Fitting an antibody to a PepSY domain-containing protein

A surface that mixes nonpolar side chains with charged ones sets a binder two tasks: covering the greasy parts, and replacing the water it strips from the polar ones. This site on a PepSY domain-containing protein from Alphaproteobacteria poses both.

Target: MSTAVFGLFSSFGGLVANAQTSDVEDVKNLLAAQVRDQGHTCDEPQSATKEENLSKPDEEVWDLECEDATYRVKLVPDMAAEIEKIE

Starting antibody Fv: VH: EVQLVESGGGLVKPGGSLRLSCAASGFNLSSHLIHWVRQAPGKGLEWVSSIFGISGYIFYADSVKGRFTISRDNSGNSLFLQMNSLRVEDTAVYYCARIGPGDPNDDSGSGFKNWGQGTLVTVSS VL: QSVLTQTPSASGTPGQRVTISCSGSRSNIGSDDVYWFQQFPGAAPQLLIYRNNNRPSGVPARFSGSKSDTSASLAISGLRSEDEAHYYCAAWVTSSRSLVFGGGTKVTVL

The predicted pose of the binder on its target:
């Protein structure tokens, strides 16, 4: 006698948030690397903050505070991140 | 240079399990939307699963929900696909892919090597 | 049955222009950007066009993409024998958070 257990995910494409969340220090370093790869300075990364109000499952917004500036990093599907220097 | 390398394919019986791996180099998986895409012999491309961004938002095709699990190891810059309850119709070459450019100025001249070479999964009795 | 409908085949002689269509709906192509891939036999797909009409570095200028309403097109001008391949359109559909492909178009050079 076997019991079938169906998953809790809906048919809306199986959206699941936060399945693989990195440590805060790891996030800071990953964002700094991305910002630098796209041609910005980011002298000394200080902190990284997720902007929950601006984020959704396929558009993720972070503010990376560096010694030189704060960078708003918007991760988007299938393109390079959108990076804006905010002061 | 951007590179994706799949491994872990093979022959399994229906109802079996297999775990695929994708090692990425030249970019951080966590900054992008990364896909598993499969292609049955002689057929077109079919989306399987994706993982997005730092938070790791996960998406599945209806045909694999509840059977397949995508995951990621950020320290090893690697992506995985755990495939359970395999069926004959899961037989395909499996690719991991970043389907668009990761940098607006990425001028590699290679037409972007954003897909791995694929790993074959055969589900057969 | 692909979500996006492509012409299944197209052909031309060297030097001709070949156009491949990709038809969708307001919920996918009408709202989201289209990507095109080229796939040679036995090889992985390669990015040809991104975000409707952009060529990555290394893709010849004879390849061009366009989008109007709920349809996208790939044009190959000055067709060459090395263009014989399968071509796929795709889009990440924000409303369903899924990747959709066309069924593919086999281009034959006569």
């Amino acid at each position: 006698m076997s019991t079938a257990v169906f998953g809790l995910f809906s048919s809306f494409g199986g959206l699941v948030a936060n399945a693989q969340t990195s440590d805060v220090e790891d996030v800071k370093n990953l964002l700094a690397a991305q910002v630098r790869d796209q041609g910005h300075t980011c002298d000394e990364p200080q902190s990284a903050t997720k902007e929950e109000n601006l984020s959704k499952p396929d558009e993720e917004v972070w503010d990376l505070e560096c010694e030189d500036a704060t960078y708003r990093v918007k991760l988007v599907p299938d393109m390079a991140a959108e990076i804006e220097k905010i002061e | 240079e951007v590179q994706l390398v799949e491994s872990g394919g093979g022959l399994v019986k229906p109802g079996g399990s297999l775990r695929l791996s994708c090692a990425a180099s030249g970019f951080n998986l966590s900054s992008h939307l990364i896909h598993w895409v499969r292609q049955a012999p002689g057929k077109g491309l079919e989306w399987v699963s994706s993982i997005f961004g730092i938070s790791g938002y996960i998406f599945y095709a209806d045909s694999v929900k509840g059977r397949f699990t995508i995951s990621r190891d950020n320290s090893g810059n690697s992506l995985f696909l755990q495939m359970n309850s395999l069926r004959v119709e899961d037989t395909a070459v499996y690719y991991c892919a970043r389907i668009g450019p990761g940098d607006p100025n990425d001028d590699s001249g290679s037409g972007f090597k954003n897909w791995g070479q694929g790993t074959l999964v055969t589900v057969s009795s | 049955q692909s979500v996006l409908t492509q012409t299944p085949s197209a052909s031309g002689t060297p030097g001709q222009r070949v156009t491949i269509s990709c038809s969708g709906s307001r919920s996918n192509i009408g709202s989201d950007d289209v990507y095109w891939f080229q796939q040679f036999p036995g090889a992985a797909p390669q990015l040809l066009i991104y975000r409707n009409n952009n060529r990555p570095s290394g893709v010849p200028a004879r390849f061009s993409g366009s989008k109007s309403d709920t349809s996208a097109s790939l044009a190959i001008s000055g067709l060459r024998s090395e263009d014989e391949a399968h071509y796929y359109c795709a889009a990440w559909v924000t409303s369903s958070r899924s990747l959709v492909f066309g069924g593919g178009t086999k281009v034959t050079v006569l």

Antibody residues are marked HC (heavy chain) or LC (light chain) and numbered sequentially along each chain; unmarked residues belong to the target. Every structure and every verdict on binding here is computed, not measured. Each round mutates the best design so far, called the reference, and only improvements are carried forward.

Round 1. HC Ser55 hydrogen-bonds to target Lys50 and Glu60. How does HC Ser55His change affinity?

Prediction: It probably lowers it. No reliable binding pose emerges. A bulky ring may be unable to bridge the two charges as a small hydroxyl does.

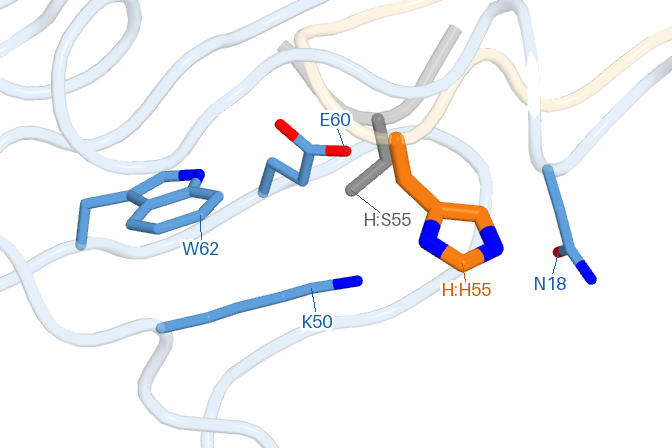
HC Ser55His near Lys50, Glu60 and Trp62, with the old side chain gray, the new one orange and target residues blue. The close-ups each come from a single predicted structure, whose polar contacts are dashed; some don't hold up in repeat predictions, and the text doesn't count them.

Round 2. LC Arg51 rests against target Met79. What consequence does LC Arg51Trp have for binding?

Prediction: Binding becomes much weaker. The complex cannot be modelled with confidence. Perhaps a rigid aromatic ring suits this spot, near acidic Asp78, less well than a flexible, positive side chain.

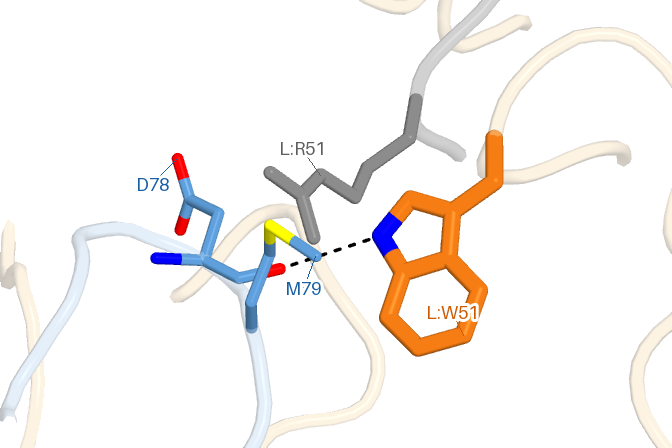
LC Arg51Trp beside target Asp78 and Met79.

Round 3. HC Ser31 touches and hydrogen-bonds to target Gln34. Does HC Ser31Leu improve binding?

Prediction: Yes, greatly, and this variant becomes the reference. Leucine gives up the hydrogen bond but packs against Leu30, Gln34 and Leu75. Burying nonpolar surface between the target's helix and strand likely more than repays that loss.

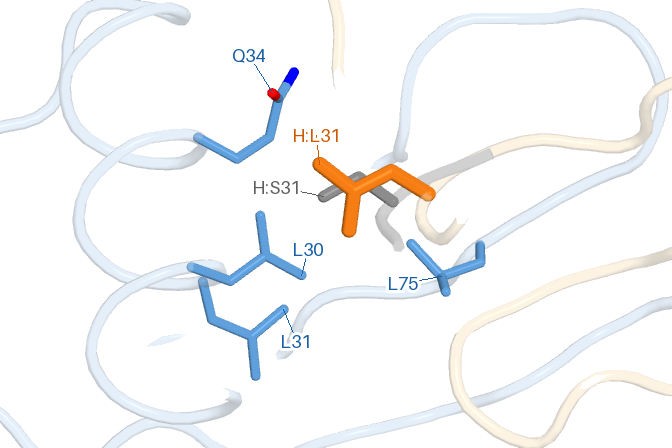
HC Ser31Leu among target Leu30, Leu31, Gln34 and Leu75.

Round 4. HC Ile54 nestles against target Val27, Leu31, Trp62 and Leu75, while LC Trp92 hydrogen-bonds to Asp58 and touches Pro77. Does HC Ile54Ser/LC Trp92Phe damage the interface?

Prediction: Yes, binding likely suffers badly. There is no dependable pose to inspect. Serine offers little nonpolar surface and phenylalanine lacks tryptophan's hydrogen-bond donor, so either could be responsible.

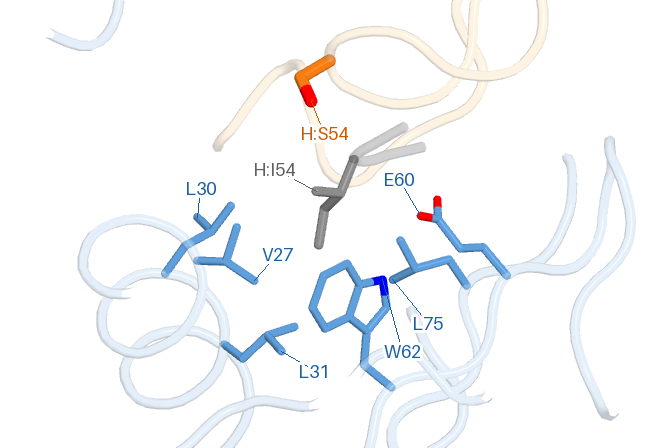
HC Ile54Ser laid onto the reference pose, near target Val27, Leu31, Trp62 and Leu75.

Round 5. HC Tyr57 hydrogen-bonds to target Lys50 and lies against Pro57; HC Gly102 grazes Ala80. How does HC Tyr57Arg/Gly102Pro change affinity?

Prediction: It probably lowers it sharply. The pose is uncertain. Arginine may repel Lys50, or proline may distort the third HC binding loop, but this pair cannot separate the two effects.

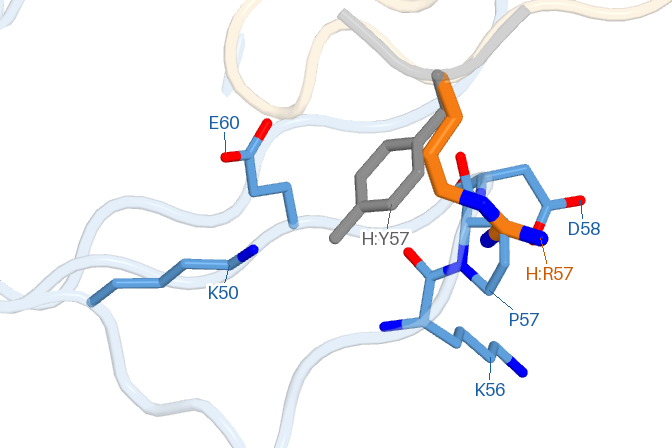
HC Tyr57Arg laid onto the reference pose, near target Lys50 and Pro57.

Round 6. HC Pro101 contacts target Met79, while LC Arg97 touches Pro57 and forms a salt bridge with Asp58. What does HC Pro101Phe/LC Arg97Asn do to binding?

Prediction: Binding is about unchanged, and the reference stays. Both new side chains only skim the target, and HC Pro104 and LC Tyr50 lose their contacts with Ala80 and Met79, respectively. A new hydrogen bond from LC Thr94 to Asp58 may partly compensate.

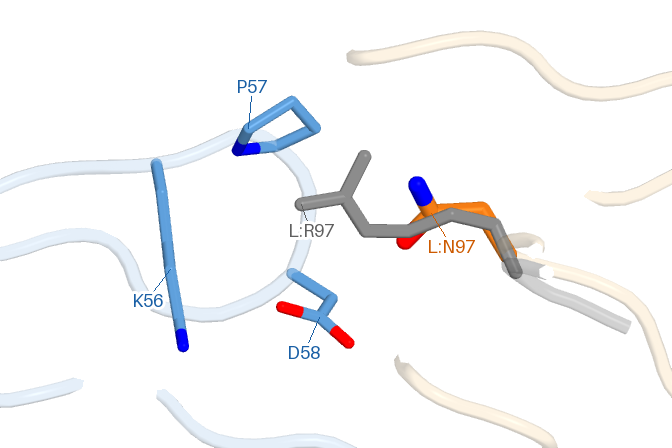
LC Arg97Asn beside target Lys56, Pro57 and Asp58.

Round 7. HC Ser30 brushes target Leu30 and Leu75, and LC Thr94 just reaches Asp58. Does HC Ser30Ala/LC Thr94Ser improve binding?

Prediction: Yes, and both mutations enter the reference. The alanine's contacts remain faint, while LC Ser94 hydrogen-bonds to Asp58. A hydroxyl meeting a carboxylate plausibly explains the gain, though neither mutation is tested alone.

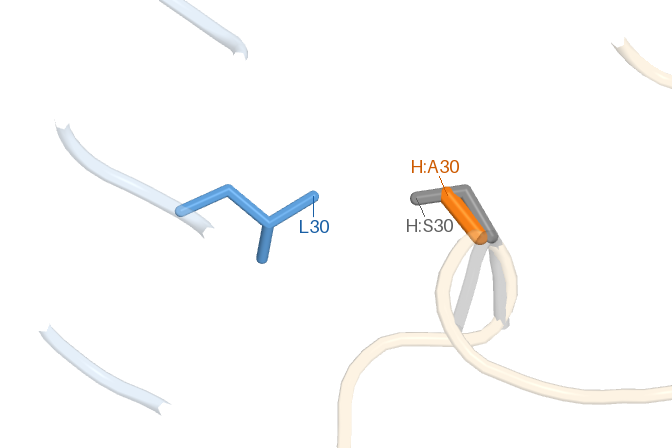
HC Ser30Ala beside target Leu30.

Round 8. HC Ile54 sits among target Val27, Leu31, Trp62 and Leu75, with a backbone hydrogen bond to Glu60. Does HC Ile54Glu damage the interface?

Prediction: Yes, binding likely suffers severely. No convincing pose remains. Burying a negative charge among greasy residues, close to acidic Glu60, is probably costly. Like round 4, this suggests that the position needs a nonpolar side chain.

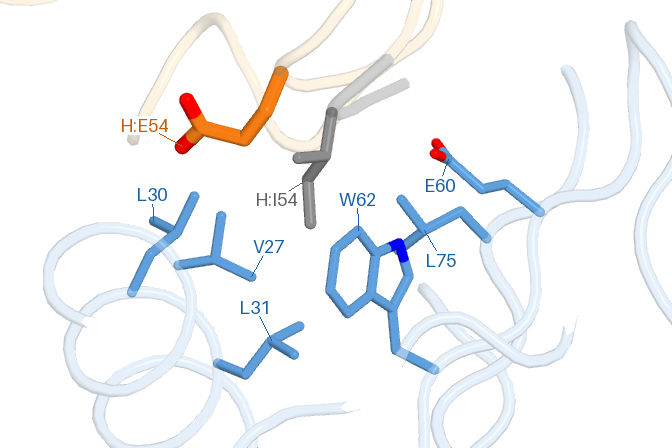
HC Ile54Glu laid onto the reference pose, near target Val27, Leu31, Glu60 and Trp62.

Round 9. HC Asn28 leans on target Leu30, and HC Ser55 hydrogen-bonds to Lys50 and Glu60. How does HC Asn28Thr/Ser55Ile change affinity?

Prediction: It probably lowers it. Threonine still touches Leu30. Isoleucine packs against Lys50 and Glu60 but keeps only the backbone hydrogen bond to Glu60. Elsewhere, Asp78 gains a salt bridge to LC Arg51 and loses contact with HC Ile99. Given round 1, the missing serine hydroxyl is the likelier cause.

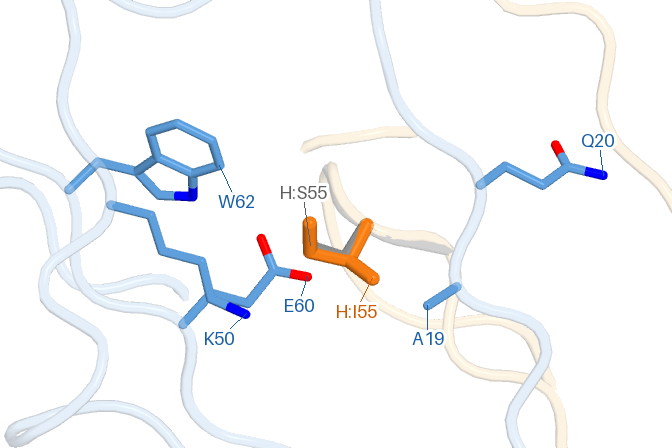
HC Ser55Ile near target Lys50 and Glu60, with the reference laid onto the new pose.

Round 10. HC Asn28 lies against Leu30 on the target's helix. What consequence does HC Asn28Leu have for binding?

Prediction: Essentially none, so the reference stands. Leucine touches Leu30 just as asparagine and threonine do, suggesting that this contact is not very selective.

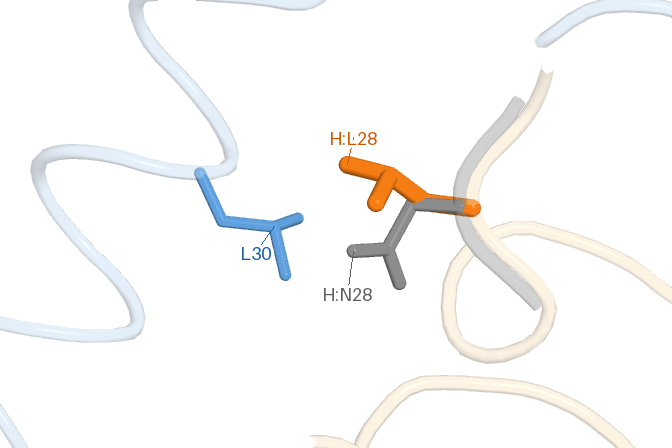
HC Asn28Leu beside target Leu30.

Round 11. HC Leu31 covers target Leu30, Gln34 and Leu75, and HC Pro101 meets Met79. Does HC Leu31Phe/Pro101Phe improve binding?

Prediction: No, it makes binding worse. HC Phe31 additionally reaches target Leu31, and HC Phe101 still meets Met79. But the pose shifts, and HC Asn28, HC Ile99 and LC Tyr50 lose their packing. Accommodating both rings may cost more than the added contact returns.

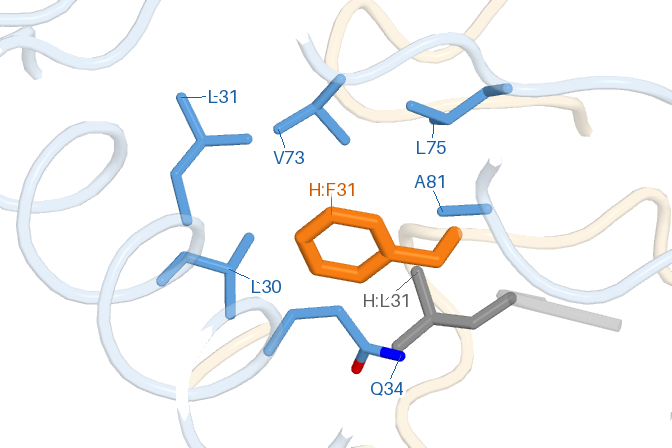
HC Leu31Phe among target Leu30, Leu31, Gln34 and Leu75.

Round 12. HC Leu31 packs against target Leu30, Gln34 and Leu75, while LC Ser94 hydrogen-bonds to Asp58. Does HC Leu31Gln/LC Ser94Lys damage the interface?

Prediction: Yes, binding likely suffers greatly. Without a trustworthy pose, the reasons are tentative: glutamine may be too polar for the leucine patch, and lysine, despite its complementary charge, may be too long to replace serine.

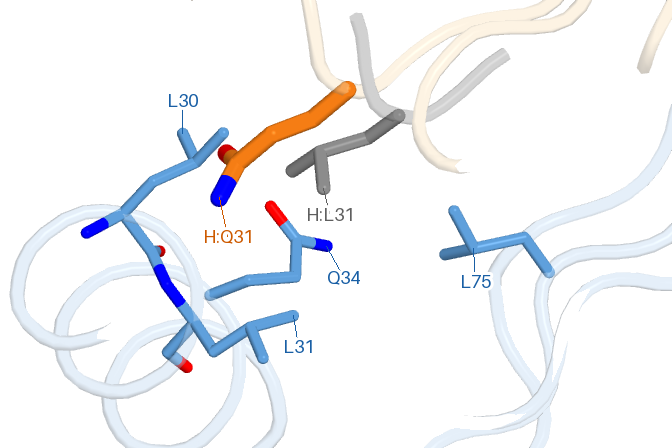
HC Leu31Gln laid onto the reference pose, near target Leu30, Gln34 and Leu75.

Round 13. HC Gly100 grazes target Asp78, and LC Tyr50, a framework residue, rests on Met79. How does HC Gly100Leu/LC Tyr50Trp change affinity?

Prediction: It probably lowers it steeply. Leucine presses on Asp78, but tryptophan finds no lasting contact. Met79 also loses HC Pro101 and LC Arg51, and LC Trp92 stops packing against Asp58. The added bulk seems to disrupt the cradle around the methionine.

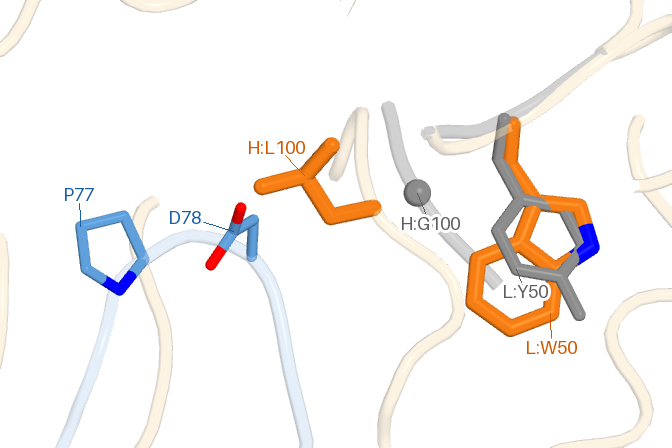
HC Gly100Leu/LC Tyr50Trp near target Pro77 and Asp78, with the reference laid onto the new pose.

Round 14. HC Leu31 contacts target Leu30, Gln34 and Leu75, and HC Phe59 lies against Pro57. What does HC Leu31Phe/Phe59Tyr do to binding?

Prediction: Binding becomes stronger, and both mutations join the reference. HC Phe31 adds target Leu31 to its contacts, and the HC Tyr59 hydroxyl hydrogen-bonds to the Pro57 backbone. LC Arg51 gains a salt bridge with Asp78, while HC Asn28, HC Ile99 and LC Trp92 lose some packing. Since HC Phe31 also appears in the poorer round 11 variant, its partner mutation seems to matter, and neither change can take sole credit.

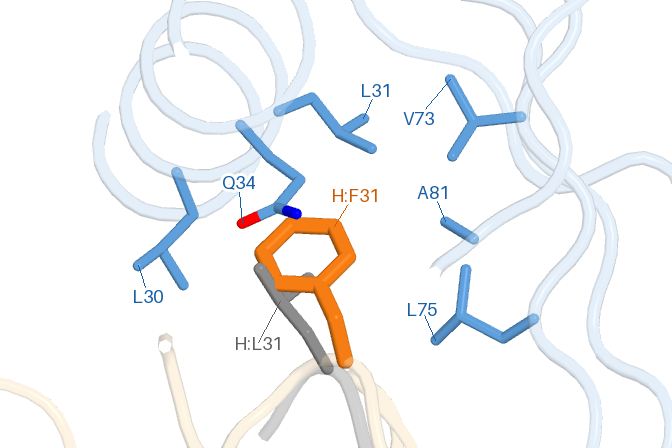
HC Leu31Phe with target Leu30, Leu31, Gln34, Val73 and Leu75.

Round 15. HC His32 lightly touches target Met79 and Ala80, and LC Ser94 hydrogen-bonds to Asp58. Does HC His32Pro/LC Ser94Leu improve binding?

Prediction: No, it makes binding far worse. Neither new residue stays in touch with the target, the pose shifts, and the salt bridge from LC Arg51 to Asp78 breaks. Leucine has no hydroxyl for Asp58, and proline may reshape the first HC loop; both could contribute.

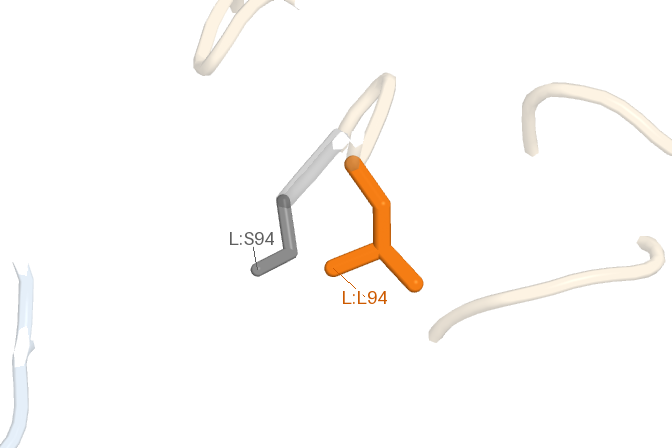
LC Ser94Leu, with the reference laid onto the new pose and no target residue near enough to draw.

Round 16. HC Phe31 covers target Leu30, Leu31, Gln34 and Leu75, while HC Gly100 brushes Asp78. Does HC Phe31Gln/Gly100Asn damage the interface?

Prediction: Yes, binding likely suffers heavily. The antibody adopts a different pose, with glutamine against Pro77 and Asp78, hydrogen-bonded to the latter's backbone, and asparagine skimming Pro57 and Asp58. As in round 12, losing a nonpolar anchor may matter, although the second mutation could share the blame.

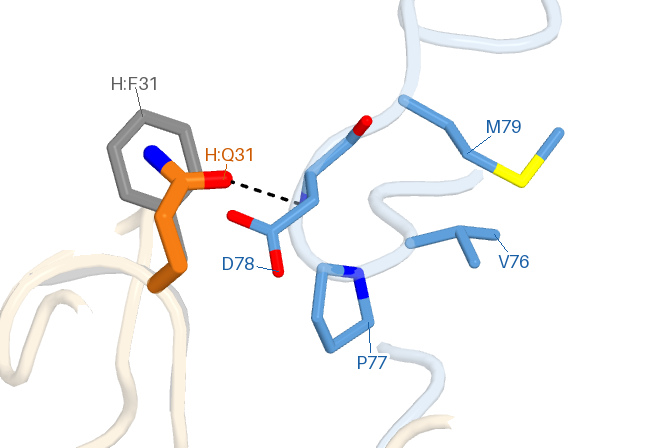
HC Phe31Gln near target Pro77 and Asp78, with the reference laid onto the new pose.

Round 17. HC Pro101 and LC Arg51 both touch target Met79, and the arginine also pairs with Asp78. How does HC Pro101Thr/LC Arg51Phe change affinity?

Prediction: It probably lowers it a great deal. Phenylalanine keeps the Met79 contact but cannot form the salt bridge, and threonine only grazes Asp78. HC Pro104 leaves Met79, and LC Trp92 loses its hydrogen bond to Asp58. These losses apparently outweigh a salt bridge gained between LC Arg97 and Asp58 and new packing of HC Phe52 against Pro77.

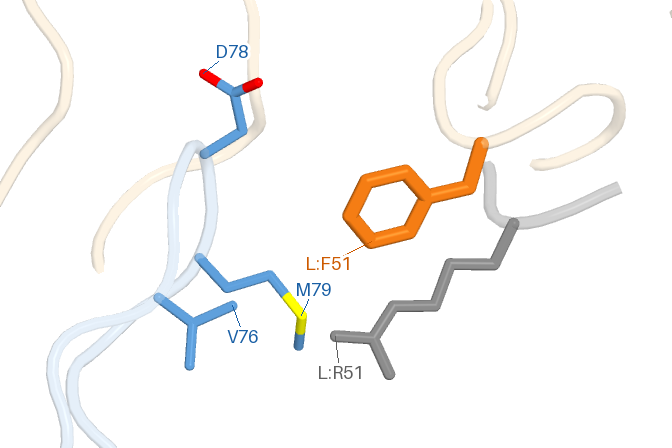
LC Arg51Phe beside target Val76, Asp78 and Met79.

The best design is the round 14 reference, carrying HC Ser30Ala/Ser31Phe/Phe59Tyr and LC Thr94Ser. Its interface is modelled with confidence, and it is predicted to bind far better than the start.

Final design: VH: EVQLVESGGGLVKPGGSLRLSCAASGFNLAFHLIHWVRQAPGKGLEWVSSIFGISGYIYYADSVKGRFTISRDNSGNSLFLQMNSLRVEDTAVYYCARIGPGDPNDDSGSGFKNWGQGTLVTVSS VL: QSVLTQTPSASGTPGQRVTISCSGSRSNIGSDDVYWFQQFPGAAPQLLIYRNNNRPSGVPARFSGSKSDTSASLAISGLRSEDEAHYYCAAWVSSSRSLVFGGGTKVTVL

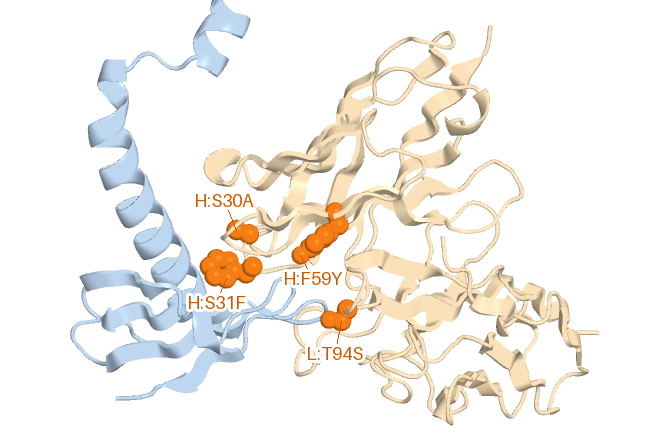
The final complex, with the target pale blue, the antibody pale orange and side chains that differ from the start as orange spheres.

The predictions favor nonpolar side chains over the target's helix and neighboring strands: leucine or phenylalanine at HC 31, the clearest source of gain, and isoleucine at HC 54. In the best design, HC Phe52 and HC Leu33, neither of them varied, extend this packing onto the target's loops.

Around that core, they favor hydrogen-bonding groups: a small serine at HC 55 and tyrosine at HC 57 for the Lys50 and Glu60 region, tyrosine at HC 59 for the Pro57 backbone, and LC Trp92 and LC Ser94 for Asp58. Asp78 pairs with a positive side chain at LC 51, which also cradles Met79 together with LC Tyr50, HC Pro101 and HC Pro104.

The predictions argue against a negative charge at HC 54, bulk at HC 55 and aromatic rings at LC 51. Less directly, because the mutations come in pairs, they also disfavor glutamine at HC 31, large residues at LC 94, replacing HC Gly100, and proline at HC 32 or HC 102.